Scientist: How does a binder cover a patch of leucines and valines while accommodating the charged side chains around it? That is the problem posed by this XRE family transcriptional regulator from Alphaproteobacteria.

The target sequence is: MPGDSSGMRLRERVARNLRRLRQEKSLSQEELADRADINRNYVGMLEREENAATVDMLEKLAAVLEVDPVELLRRDKD

The starting 84-residue minibinder is: MNLKAVLRLLKALVEIIKENPEEVIPDDEDVKSFIDDLKKVKKAYKKTGDKKLFKEYKKELKKLKKLFKKLGFKEVVEEIKKIL

In silico complex, binder last:
Amino acid sequence: MPGDSSGMRLRERVARNLRRLRQEKSLSQEELADRADINRNYVGMLEREENAATVDMLEKLAAVLEVDPVELLRRDKD
Amino acid sequence: MNLKAVLRLLKALVEIIKENPEEVIPDDEDVKSFIDDLKKVKKAYKKTGDKKLFKEYKKELKKLKKLFKKLGFKEVVEEIKKIL
Repeated sequence: MPGDSSGMRLRERVARNLRRLRQEKSLSQEELADRADINRNYVGMLEREENAATVDMLEKLAAVLEVDPVELLRRDKD
Repeated sequence: MNLKAVLRLLKALVEIIKENPEEVIPDDEDVKSFIDDLKKVKKAYKKTGDKKLFKEYKKELKKLKKLFKKLGFKEVVEEIKKIL
């Protein structure tokens, strides 16, 4: 549903992109965290917008997801 | 660590903060983690010996410093100064 003003939160961008890309790879939150060598709870926290991702974390997640890390920050058009 | 990818992330972060400064409000743990990441990146850039890449890295850090200074994040600004 488009309805957001122009200022979508960074945490919301990361959460939506991470969930989409993770599901495209058929990975659970814990499987992604284990393969990225990050705290097991952090993927869930990112997807629930309970924490912000660091540069290191984004790079690690993107490597497992096989995308450019910028894709995790990409603005959702809708 | 893919240093070119990190540089692209830093550039994207600069643009996001410029457009949406109120959406990028780190808490203390996020600031601490970000600073630790910057130290690792600096160390990795110095090992490459790539002066052009290191110069671009420092250029983006200076932009971030200005943005965080405007937002009032003095601790982040001071830590960026230590890296520069």

Colleague: Every structure and binding effect here is predicted, not measured. Each round mutates the best binder so far, the template, and is compared with it.

Scientist: What is the net effect of A12L on binding?

Colleague: Essentially none is predicted, so the template stays. Binder A12, in helix 1, rests against target V70. The bulkier leucine variant has no reliable placement, so its contacts cannot explain the tie.

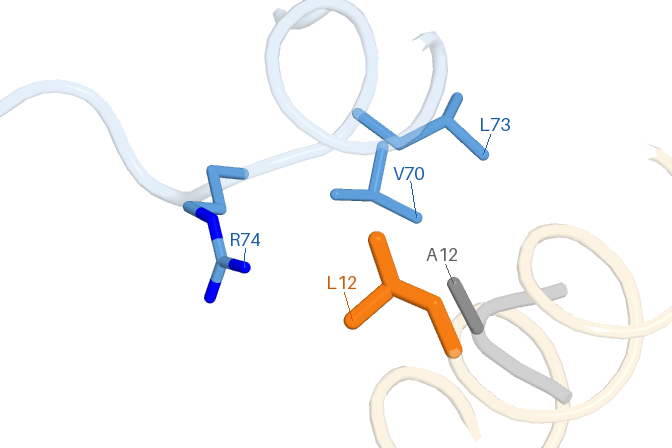
A12L near target V70, L73 and R74, with the old side chain gray, the new one orange and target residues blue. The close-ups each come from a single predicted structure, whose polar contacts are dashed; only those that persist from model to model count as bonds in the text.

Scientist: Tell me if D30S compromises binding.

Colleague: No, predicted binding is intact, and the template is unchanged. Binder D30, in helix 2, forms a salt bridge with target R11, whereas serine only grazes target A52. Binder D27 picks up a bridge to R11, which may compensate.

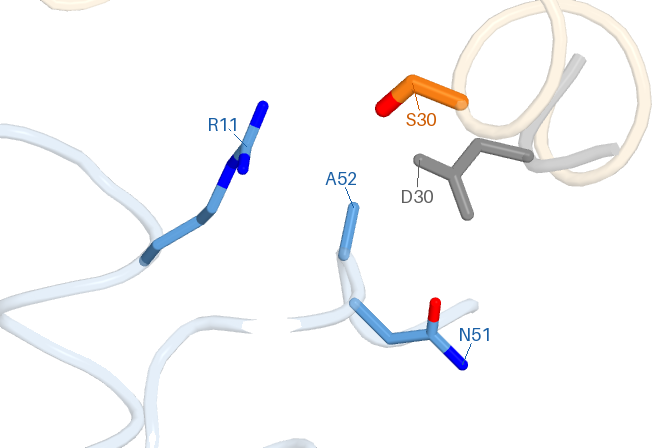
D30S with target R11, N51 and A52.

Scientist: Say whether L13Y+N20D raises binding.

Colleague: It does in the prediction, and this becomes the template. In binder helix 1, L13 hardly reaches target L10, while the larger tyrosine packs against it. Binder loop position 20 has no steady contact either way. Added hydrophobic contact is a plausible cause, though the two mutations are not separated.

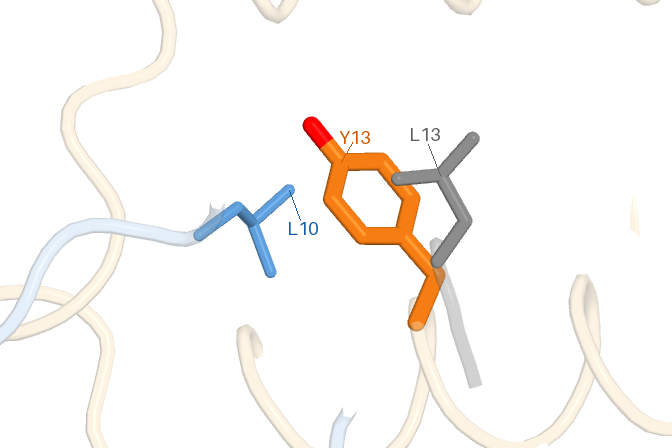
L13Y beside target L10.

Scientist: What is the net effect of A12V+F34M?

Colleague: A net loss in predicted binding, so both are dropped. In this template, binder A12 brushes target L73, and F34, in binder helix 2, brushes target V55. The variant cannot be placed confidently. Branched valine may fit helix 1 poorly, but either mutation could be responsible.

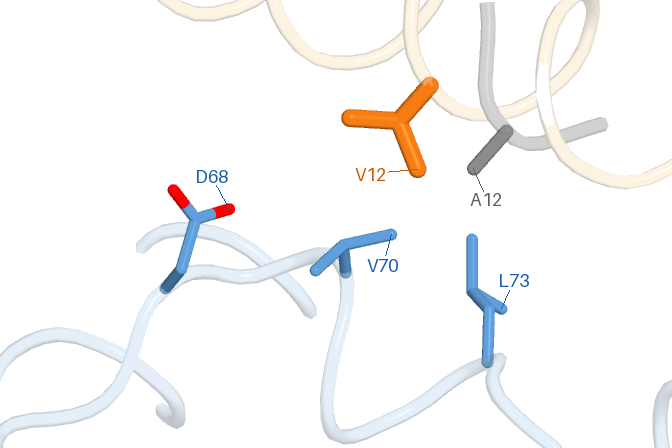
A12V with target D68, V70 and L73.

Scientist: Does I25V+P26G compromise binding?

Colleague: It doesn't; it strengthens modelled binding, and both carry forward. Neither binder loop position holds a steady target contact before or after. Elsewhere, binder L9 gains packing on target V70, binder V41 on target V55, and binder D30 bridges to target R9. Replacing rigid proline with glycine may let the helices settle differently, though I25V could contribute.

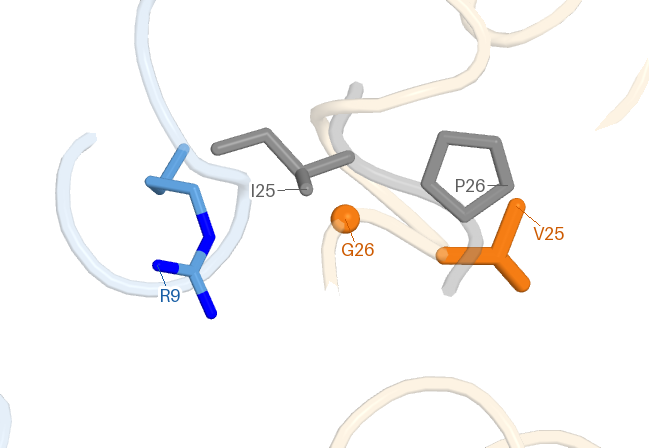
I25V+P26G with target R9.

Scientist: Say whether M1N+A12V raises binding.

Colleague: It doesn't; it lowers predicted binding sharply, and the template stays. Binder M1, at the chain's start, lies against target D56, and binder A12 against target V70. The variant has no dependable pose. A12V now appears in both this loss and an earlier one, suggesting valine is unsuitable, but it is never isolated. Size alone is a weak explanation, since leucine was neutral.

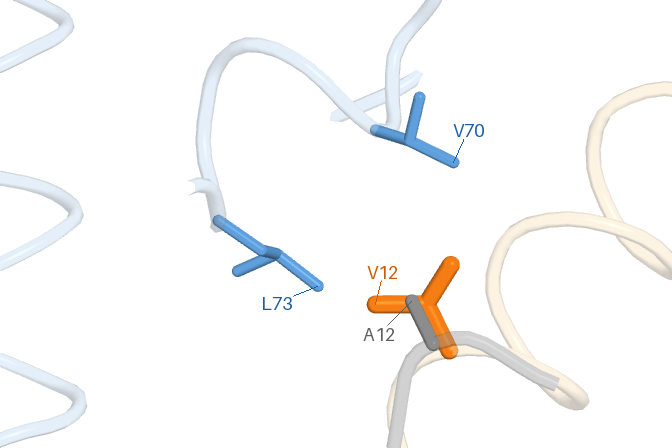
A12V with target V70 and L73.

Scientist: What does N2S+A5K do to binding overall?

Colleague: A large computed loss, so neither is kept. Binder N2, just before helix 1, packs on target E59 and makes a backbone hydrogen bond to it. A5, within that helix, sits against target P69. The variant's position is uncertain. A long, charged lysine may not fit where a methyl group meets proline, but N2S may also hurt.

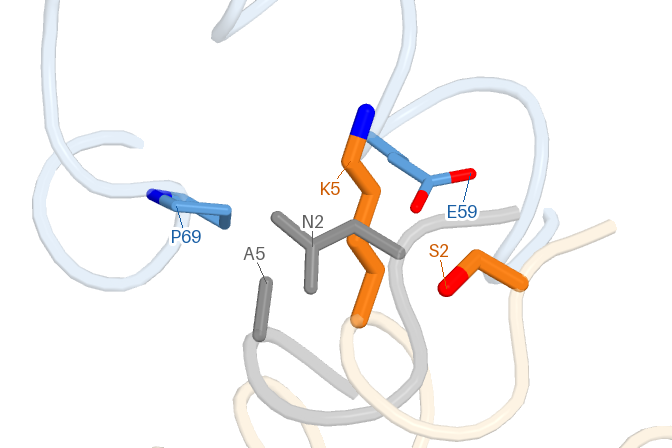
N2S+A5K with target E59 and P69.

Scientist: Tell me if Y13V+D30Y compromises binding.

Colleague: Yes, predicted binding is compromised, and the template stands. Binder Y13 covers target L10 and L73, while valine just skims L73. Tyrosine at binder position 30 trades the salt bridge with target R9 for packing on target L10 and A52. Binder D27 gains a bridge to target R11, but binder L9 leaves target V70, and binder E23 loses its backbone hydrogen bond with target L10. The new ring apparently cannot offset those losses.

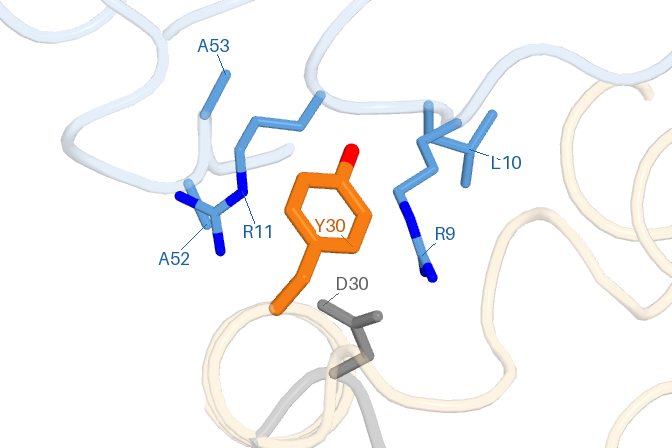
D30Y with target R9, L10, R11, A52 and A53.

Scientist: Does K40E raise binding?

Colleague: It does in the model, and it joins the template. Neither lysine nor glutamate at this position in binder helix 2 touches the target steadily, so contacts don't explain the gain. The charge reversal might act through longer-range electrostatics.

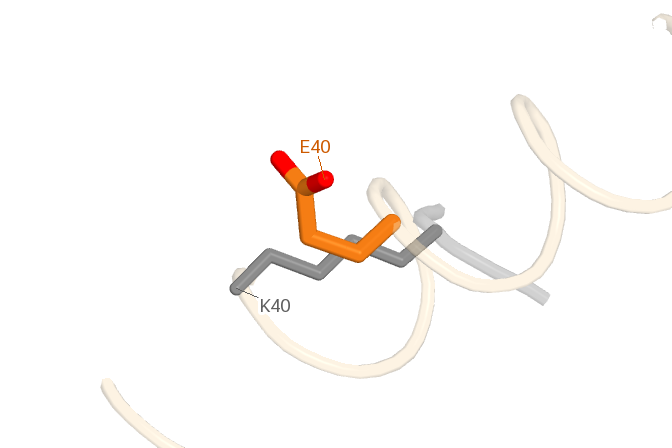
K40E, with no target residue close enough to draw.

Scientist: What is the net effect of altering the template to F54A+F73Y?

Colleague: A net gain in predicted binding, so both are adopted. Binder position 54, in helix 3, and position 73, in a loop, have no steady target contact before or after. Yet binder Y13 gains packing on target V55 and L73, and binder E40 on target T54. Binder D30 loses a bridge to target R11, and binder D37 its packing on target V55. A shift within the binder may be reshaping the interface, but neither mutation can be credited alone.

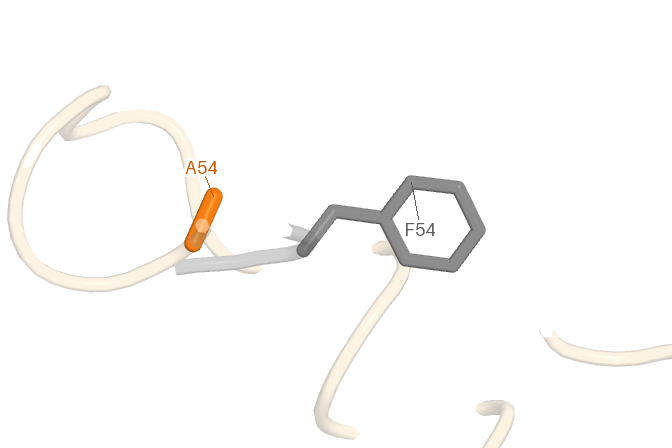
F54A, with no target residue near enough to show.

Scientist: Tell me if N2Y+D37Y compromises binding.

Colleague: Yes, severely in the prediction, and the pair is discarded. Binder D37, in helix 2, packs on target T54 and hydrogen-bonds to the backbone of target V55. Tyrosine there only packs on V55. Binder Y2 retains contact with target E59 and also reaches V55, as does binder E40. Meanwhile binder L9 and Y13 lose V55, and binder M1 loses target D56. The new rings may displace better packing, besides costing a hydrogen bond.

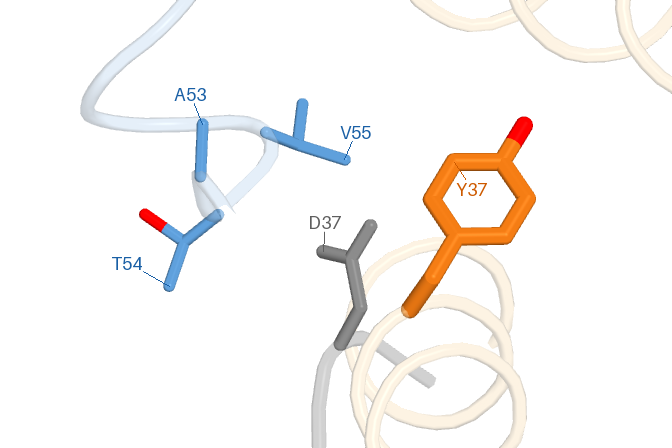
D37Y with target A53, T54 and V55.

Scientist: Say whether L9E raises binding.

Colleague: It doesn't; expected binding falls steeply, so leucine stays. Binder L9, in helix 1, nestles among target V55, L58, P69, V70 and L73. No convincing pose emerges with glutamate. Burying a carboxylate among these nonpolar side chains would strip away its water without supplying a partner, which probably explains the loss.

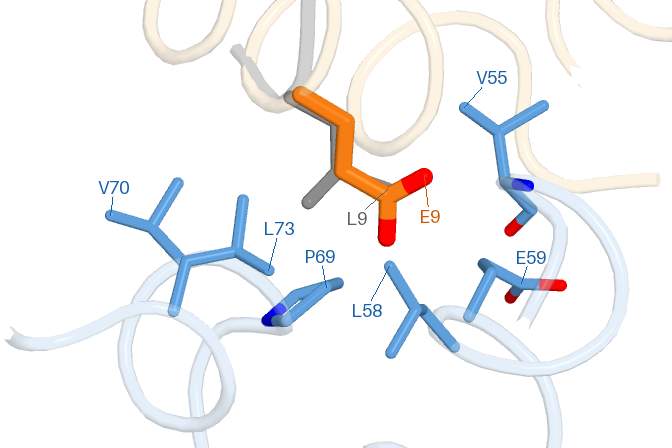
L9E laid onto the earlier design's pose, with target V55, L58, E59, P69, V70 and L73.

Scientist: What is the net effect of Y13R+V25I?

Colleague: A large net loss in modelled binding, leaving the template as it is. Binder Y13 packs against target L10, V55 and L73, while arginine makes only glancing contact with target L10, A53, L58 and L73. Binder I16 also loses target L73. Binder loop position 25 has no steady contact either way. Putting a charge on the hydrophobic patch is the likelier cause, though it is not isolated.

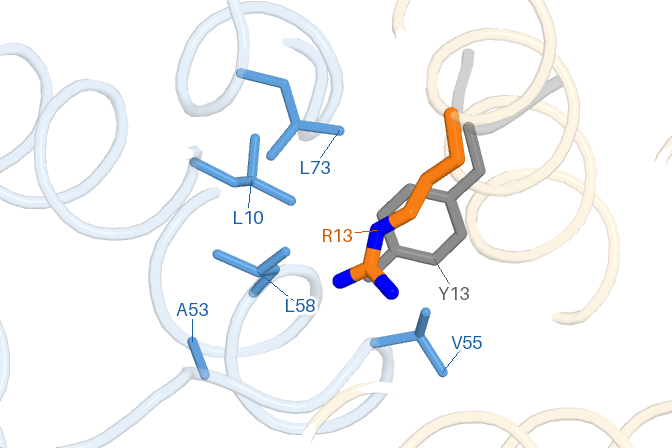
Y13R with target L10, A53, V55, L58 and L73.

Scientist: Does M1R+D37G compromise binding?

Colleague: No, predicted binding is about the same, and the template is retained. Where binder M1 packs on target D56, arginine hydrogen-bonds to that residue's backbone and bridges to target D56 and E59, although it lies against the like-charged target K60. Glycine at binder position 37 gives up the hydrogen bond to target V55 and scarcely touches that region.

Elsewhere, binder N2 and V6 gain contacts with target E59, and binder Y13 with target L58, while binder V6 and V41 lose target V55 and binder E40 loses target T54. The gains and losses may cancel.

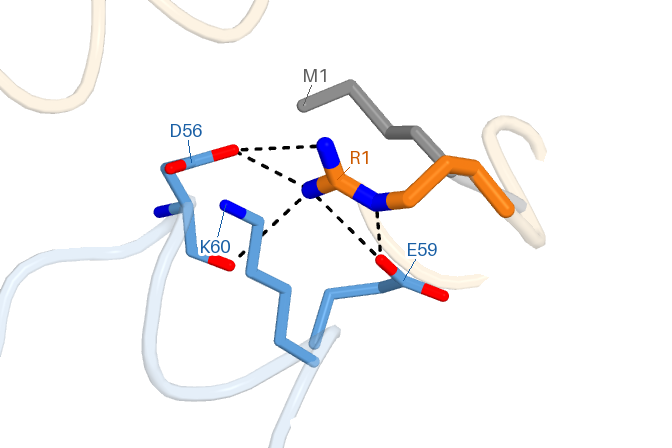
M1R with target D56, E59 and K60, the old binder laid onto the new pose.

Scientist: Say whether D30L raises binding.

Colleague: It doesn't; it lowers computed binding, so aspartate stays. Leucine exchanges the salt bridge with target R9 for packing on target L10 and A52. Binder D27 bridges to target R11, and binder E23 and D37 gain packing, but binder E40 and V41 come off target T54 and V55. Serine was tolerated before the R9 bridge appeared, so the cost may lie in losing that particular bridge or in adding bulk.

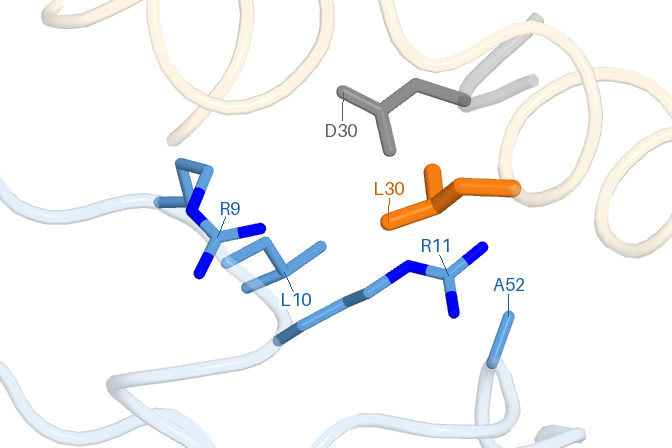
D30L with target R9, L10, R11 and A52.

Scientist: What is the net effect of E23Q?

Colleague: A net loss in predicted binding, and glutamate is kept. Binder E23, in a loop, packs on target M8 and R9, pairs its backbone with that of target L10, and bridges to target R13. Glutamine keeps the M8 and L10 contacts but loses the R9 packing and offers R13 only a hydrogen bond. A new hydrogen bond to the backbone of target S6 and a bridge from binder D30 to target R11 seem not to make up for the missing charge.

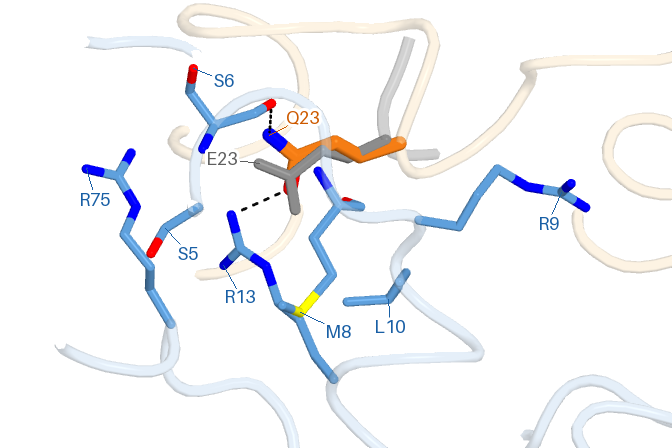
E23Q with target S6, M8, R9, L10 and R13 among the residues drawn.

Scientist: Which design is best overall?

Colleague: The one carrying L13Y+N20D+I25V+P26G+K40E+F54A+F73Y. Its predicted binding is far better than the starting design's, and its interface is modelled confidently.

Its sequence is: MNLKAVLRLLKAYVEIIKEDPEEVVGDDEDVKSFIDDLKEVKKAYKKTGDKKLAKEYKKELKKLKKLFKKLGYKEVVEEIKKIL

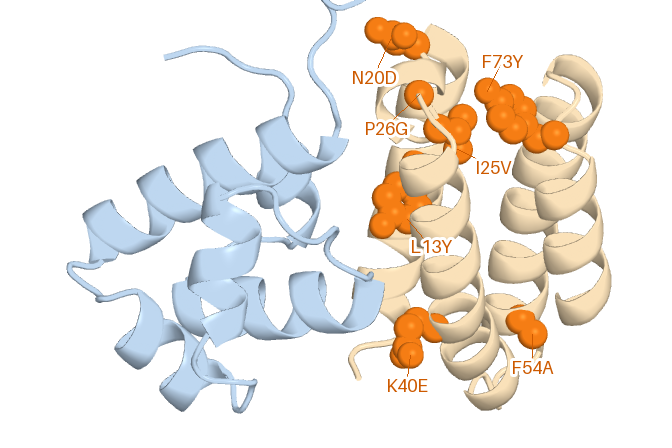
The final complex, with the target pale blue, the binder pale orange and side chains that differ from the start as orange spheres.

Scientist: So what does this target want from a binder?

Colleague: The predictions favor a nonpolar face on helix 1. Binder L9 sits among target V55, L58, P69, V70 and L73, an aromatic Y13 extends the coverage to target L10, and binder I16 adds packing on L73. Small alanines at binder positions 5 and 12 flank that leucine, while binder V6 and V41 cover target V55.

Around this core, they favor complementary polar groups. Binder E23 pairs with target R13 and binder D30 with target R9, both supported by single mutations. Binder D37 hydrogen-bonds to the target backbone at V55. Binder R8, E19 and E29 bridge to target D68, R75 and R11, respectively, though no round tests them. Positions without direct contacts are worth varying too, since several predicted gains arise there.

The predictions argue against charge at binder position 9 and probably 13, a neutral amide at 23, and bulky hydrophobic side chains at 30. Less certainly, because these come only in pairs, they disfavor lysine at 5, valine at 12, and tyrosines at 2 and 37.